Fitting a nanobody to an ImmA/IrrE family metallo-endopeptidase

This site on an ImmA/IrrE family metallo-endopeptidase from Bacillales asks a binder to handle two kinds of surface at once. Its helices display aromatic and aliphatic side chains, while a neighboring loop exposes backbone amides, polar side chains and glutamates. A nanobody has to cover the greasy parts and also replace the hydrogen bonds that polar groups lose when water is pushed aside.

Target sequence: MWIENKVEELFKKHKTNDPLEIAGNLNIQINQFDLGNTYGFFQHCYRKKIINVNINLDESWKKFVIAHELGHAILHPNTNTPFLKRNTLQSIEKIEREANYFACYLLLFNTEPESFVEKKYYLAFHGIPSEMEIFIGGNEYI

Starting nanobody: EVQLVESGGGVVQPGGSLRLSCVASRITGSIPLMAWYRQTPGNQRDWLATISYAGTTNYADSVKGRFTVSRDNAKNTVYLQMNSLRPEDTALYYCRDLFRDYWGQGTLVTVSS

Predicted structure:
């Protein structure tokens, strides 16, 4: 519910759904380095917000991870947030569900349209991991 | 849950025009990505056009130049303007919320002389 309004507000203000561009406009620093088995995490220290993304991910995954961590920066700015890992991609904990929903909604918001009938194909085309299908189809997880 | 209702279908002569509407209700905010499809008996649903929140569009080659998709976010409504209609455009027309993967019930368009 409220997450959709936040995404719409971000798009109206920044004229983009690209999480990297939005982060830049919000002065959120993006760091890339080897994080081993961690996909990414968000840090908020004093007045500085930082999104850390694993440099070893392909570009589609980097975009999703940046969108997920941007979700924490927007929705959970003052909360310690977990590291995003392969085995926690489908976490049912509230703040992770909200960050995943935010990422999916943002990445599909005002994207280049495509000619797919099946959900798995248009999600993949827009850079949404198949693991996120459980968060798409409504807001009952948030 | 989201509810999509198509309208505007009917019978029209070849060369004619129709405007379909898809009204979304029971939603918070605007639908991020909407698409139009059509289906003839015994076939799969064919994609026709997609429109983003800000109005960026893409069309199937079979309808490009004849069909125009637009949206009014204040009314949660997406439109399909169909011009230069042909008998092969006869189909059940559906709108779809691509984020929620929810389909309307469809509206019938018949193009015949």
């Amino acid at each position: 519910m409220w997450i959709e309004n936040k995404v719409e507000e971000l798009f109206k203000k920044h004229k983009t759904n690209d999480p990297l561009e939005i982060a830049g406009n919000l002065n959120i620093q993006i760091n890339q380095f080897d994080l081993g088995n961690t996909y990414g995490f968000f840090q908020h220290c004093y007045r500085k917000k930082i999104i850390n993304v694993n440099i070893n991910l392909d570009e589609s995954w980097k975009k999703f991870v940046i969108a997920h961590e941007l979700g924490h920066a927007i929705l959970h700015p003052n909360t310690n947030t977990p590291f995003l890992k392969r085995n926690t991609l489908q976490s049912i904990e509230k703040i992770e569900r909200e960050a995943n929903y935010f990422a999916c909604y943002l990445l599909l918001f005002n994207t280049e349209p495509e000619s797919f009938v099946e959900k798995k194909y248009y999600l993949a085309f827009h850079g949404i991991p198949s693991e996120m299908e459980i968060f798409i189809g409504g807001n009952e997880y948030i | 849950e989201v509810q999509l209702v198509e309208s505007g279908g009917g019978v029209v002569q070849p060369g004619g025009s129709l405007r379909l509407s898809c009204v979304a209700s029971r939603i918070t905010g605007s639908i991020p990505l909407m698409a139009w499809y059509r289906q003839t008996p015994g076939n799969q649903r064919d994609w026709l056009a997609t429109i983003s929140y800000a109005g960026t569009t893409n069309y199937a080659d079979s309808v490009k130049g004849r069909f125009t998709v637009s949206r009014d976010n204040a009314k949660n409504t997406v439109y399909l303007q169909m011009n230069s209609l042909r008998p092969e455009d006869t189909a059940l027309y559906y709108c779809r919320d691509l984020f929620r993967d929810y389909w309307g019930q469809g509206t019938l368009v018949t193009v015949s002389s």

Structures and outcomes here are computed rather than measured, and each change in binding reflects how a predictive model rates the interface. Every mutant is compared with the parent sequence, the best design up to that point. Numbering is sequential along each chain and follows no antibody scheme.

Mutant 1. The nanobody's CDR3 takes two mutations, F to D at position 99 and D to G at position 101. F99 sits among target Y101, C104, Y105, L108 and I136, and binder D101 rests against target K119. Predicted binding is weaker, with no reliable pose. Putting a charge in a hydrophobic pocket is a likely cost, although the glycine may contribute.

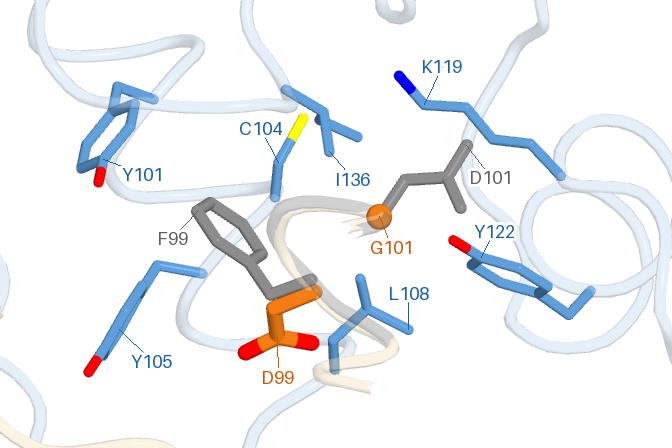
F to D at position 99 and D to G at position 101, overlaid on the parent's pose near target Y105, L108 and K119, with old side chains gray, new ones orange and target residues blue. Only one of the repeated predictions is pictured each time, with dashes for its possible hydrogen bonds; only those that persist from model to model count as bonds in the text.

Mutant 2. R to K at position 96 replaces a CDR3 arginine that hydrogen bonds to the backbone of target V117. Predicted binding is about the same. The lysine finds no lasting partner, and target Y122 loses its contacts with binder L98 while gaining one with binder L33. The arginine's hydrogen bond appears dispensable.

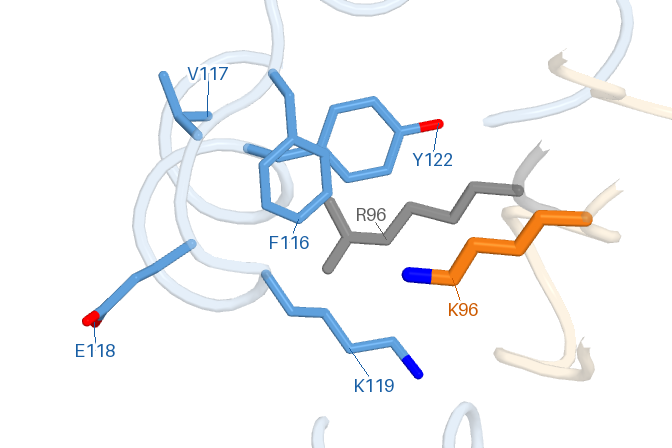
R to K at position 96, beside target F116, V117 and Y122.

Mutant 3. T to A at position 56 shortens a CDR2 residue touching target P113, and D to L at position 101 removes the charge next to target K119. There is little change in predicted binding. The nanobody adopts a different pose, where the alanine has no steady contact and the leucine lies against target K119 and Y122. A small loss and a small gain may be canceling.

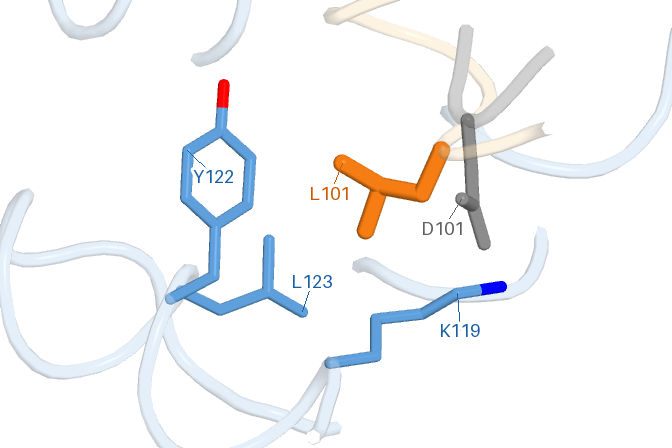
D to L at position 101, with target K119, Y122 and L123.

Mutant 4. This combines T to A at position 56, L to Y at position 98 and D to S at position 101. The original residues touch target P113, Y122 and K119, respectively, and the backbone of binder L98 also hydrogen bonds to that tyrosine. The combination is predicted to weaken binding and yields no dependable pose. Since the alanine is tolerated in mutant 3, suspicion falls on CDR3, where a bulkier residue at 98 may fit poorly.

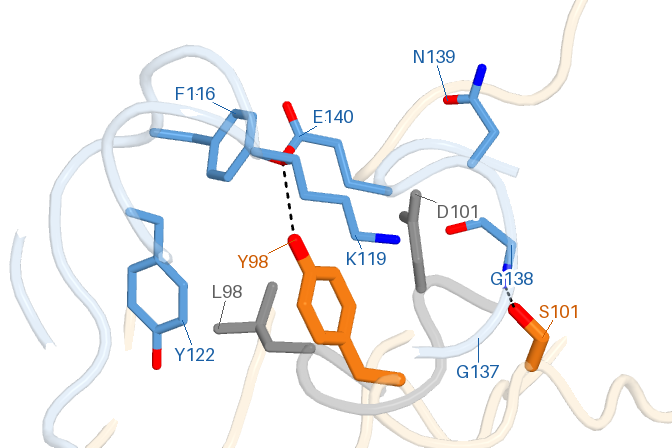
L to Y at position 98 and D to S at position 101, near target F116, K119 and Y122.

Mutant 5. Each CDR changes, with S to L at position 30, Y to E at position 53 and L to Y at position 98. S30 hydrogen bonds to target E8 and Y105, Y53 bonds to target E8 and N110 while covering F11 and F109, and L98 meets target Y122. Predicted binding is weaker, and the nanobody's placement is uncertain. Plausibly, target E8 loses two side-chain partners and faces a repelling glutamate, but no single mutation can be blamed.

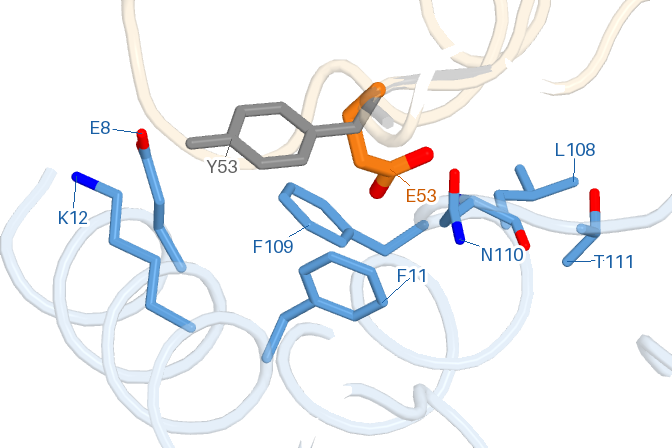
Y to E at position 53, overlaid on the parent's pose beside target E8, F11, F109 and N110.

Mutant 6. In CDR2, S to N at position 52 alters a hydrogen bond partner of target N110, and T to K at position 56 lengthens the residue on target P113. Predicted binding is much stronger, and this becomes the parent sequence. N52 keeps the bond to target N110 and adds one to the backbone of T111. K56 lies along target E112 and P113, forming a salt bridge with the glutamate. Both longer side chains seem to reach unused polar partners, though this mutant cannot divide the credit.

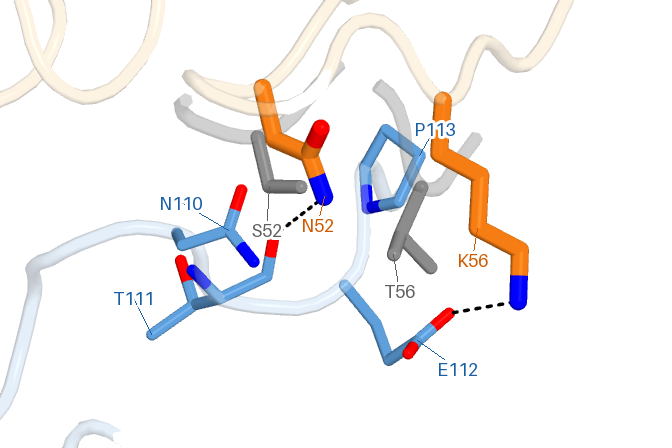
S to N at position 52 and T to K at position 56, along target N110 through P113.

Mutant 7. S to E at position 30 replaces the serine bonded to target E8, and D to G at position 101 removes the side chain against target K119. The pair is predicted to weaken binding greatly, leaving no trustworthy pose. Repulsion between the two glutamates is a reasonable explanation, and glycine could also loosen CDR3.

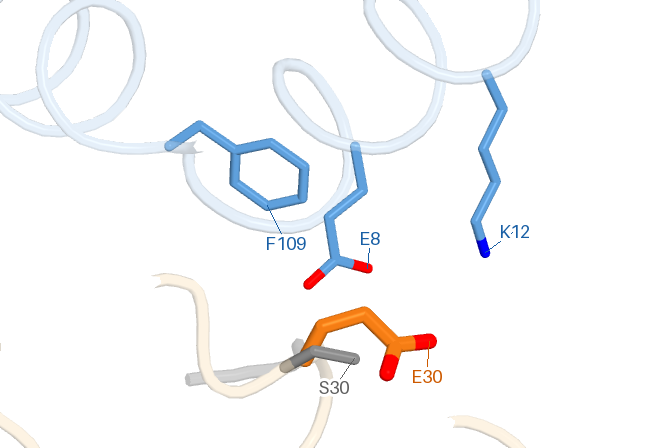
S to E at position 30, near target E8, K12 and F109.

Mutant 8. N to H at position 52 and K to I at position 56 change the residues that bond to target N110 and T111 and pair with E112. Predicted binding is far weaker, and the complex cannot be modeled with confidence. Isoleucine cannot form the salt bridge, and a histidine ring may be awkward so close to the target loop.

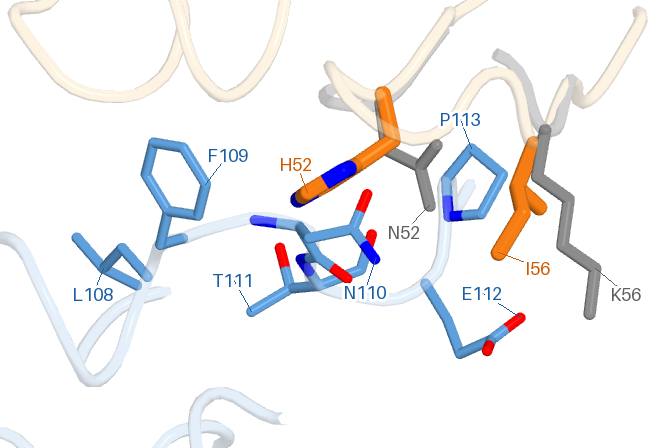
N to H at position 52 and K to I at position 56, overlaid on the parent's pose at target N110, T111 and E112.

Mutant 9. F to M at position 99 exchanges the ring in the pocket around target Y105, L108 and I136 for a flexible chain. Predicted binding holds roughly level. In a shifted pose, methionine still touches target Y105 and L108, and its backbone bonds to that of target G137, while other contacts come and go. The pocket apparently accepts a hydrophobic residue without a ring.

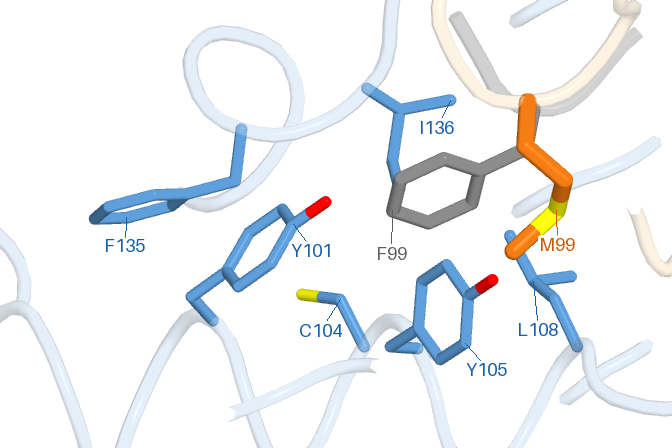
F to M at position 99, among target Y101, Y105, L108 and I136.

Mutant 10. P to M at position 32 comes with Y to V at position 53. The CDR1 proline rests on target Y105 and F109, and the tyrosine spans target E8, F11, F109 and N110. Together they are predicted to weaken binding. The pose shifts, with methionine reaching target Y105, L108 and I136 and valine touching only Y105 and F109. Target E8 loses its hydrogen bonds to binder positions 30 and 53, which the new packing probably fails to repay.

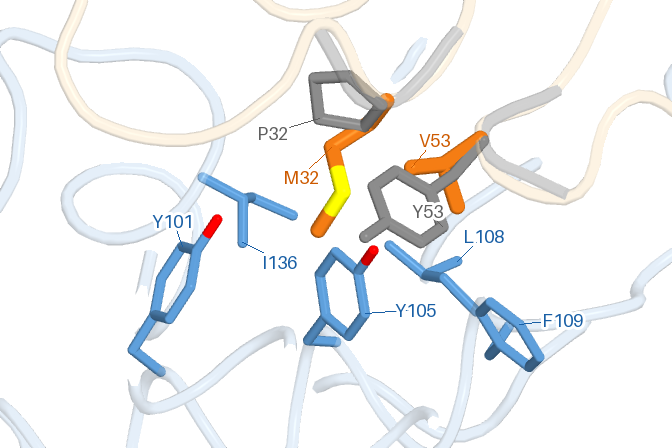
P to M at position 32 and Y to V at position 53, with the parent overlaid on the new pose near target Y105, L108 and F109.

Mutant 11. K to R at position 56 changes the partner of target E112, and R to I at position 96 replaces a residue that now only grazes target F116. Predicted binding is essentially unchanged. The new arginine preserves the salt bridge, while isoleucine makes no consistent contact. Either positive side chain seems to serve at 56.

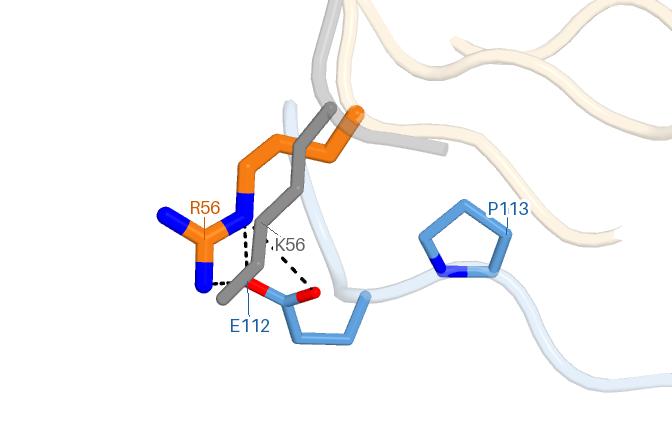
K to R at position 56, beside target E112 and P113.

Mutant 12. L to N at position 33 puts an amide in place of a CDR1 leucine leaning on target Y122. The mutation is predicted to strengthen binding and joins the parent sequence. Asparagine hydrogen bonds to the backbone of target L108 and to target T111. The two side chains are similar in size, so the gain likely comes from satisfying polar groups that leucine cannot.

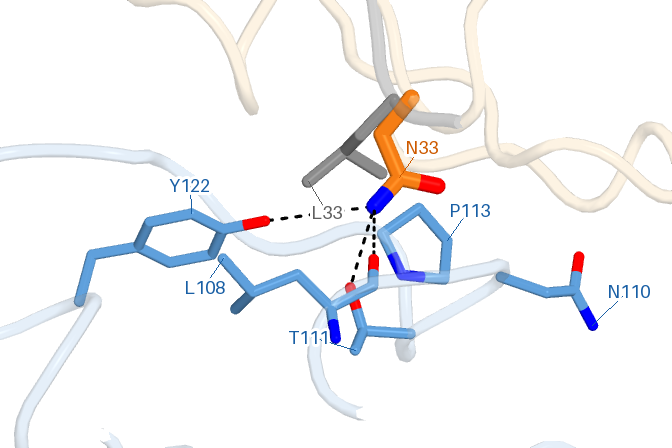
L to N at position 33, with target L108, T111 and Y122.

Mutant 13. N to S at position 52 restores the starting residue where asparagine bonds to target N110 and T111. Predicted binding stays about level, and the parent keeps N52. The pose shifts, and serine retains the bond to target N110 but not T111. This suggests that K56 supplies much of the gain in mutant 6, although position 33 has changed since then.

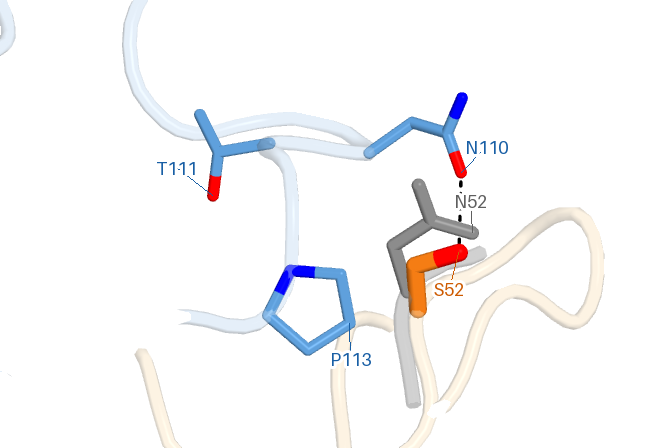
N to S at position 52, near target N110, T111 and P113.

Mutant 14. The mutations are T to M at position 28, N to D at position 33 and T to N at position 57. T28 contacts target M1 and N5, N33 bonds to target L108 and T111, and T57 just brushes target P113. Predicted binding is stronger, and all three are carried forward. The aspartate hydrogen bonds to the backbone of target N110 and T111 and to the T111 side chain. The methionine touches only target M1, and position 57 stays peripheral. A carboxylate suits backbone NH groups, making D33 a plausible source of the gain, but its effect is not isolated.

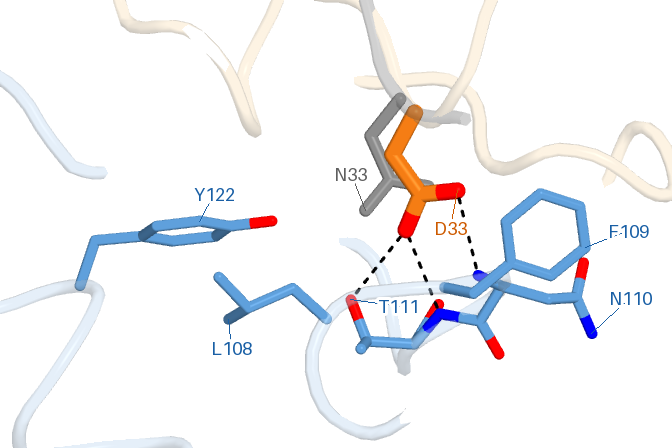
N to D at position 33, beside target L108, N110 and T111.

Mutant 15. D to Y at position 33 and Y to P at position 53 replace two residues that both bond to target N110, and also to T111 and E8, respectively. Predicted binding is much weaker, with no credible pose. Tyrosine may crowd the loop where aspartate fits, while proline has neither an aromatic ring nor a hydrogen bond donor.

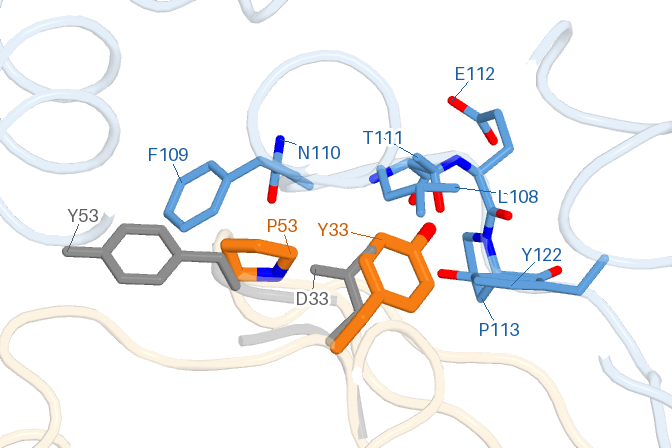
D to Y at position 33 and Y to P at position 53, overlaid on the parent's pose near target F109, N110 and T111.

The best design overall is mutant 14, with a confidently modeled interface and far stronger predicted binding than the starting nanobody. Its new residues are M28, D33, N52, K56 and N57.

Final sequence: EVQLVESGGGVVQPGGSLRLSCVASRIMGSIPDMAWYRQTPGNQRDWLATINYAGKNNYADSVKGRFTVSRDNAKNTVYLQMNSLRPEDTALYYCRDLFRDYWGQGTLVTVSS

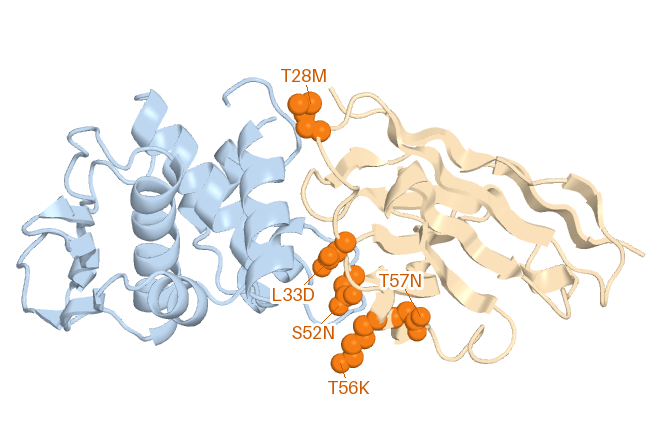
The final complex, with the target pale blue, the binder pale orange and side chains that differ from the start as orange spheres.

So what does this target want? The predictions favor polar partners for its loop from N110 to P113. On the binder, that means a compact hydrogen bonding residue at 33, aspartate or asparagine, a small polar residue at 52, and lysine or arginine at 56 to meet target E112. Binder Y37, W47, T50 and N58 also line this loop and its continuation, though alternatives there are untested.

Against the helices, the predictions favor keeping binder S30 and Y53 as partners for target E8, phenylalanine or methionine at 99 for the hydrophobic pocket, and leucine at 98 against target Y122. Binder position 96 is forgiving. The choices to avoid, all inferred from combined mutations, are acidic residues at 30, 53 or 99, loss of the tyrosine at 53, bulky rings at 33, 52 or 98, loss of the positive charge at 56, and possibly glycine at 101.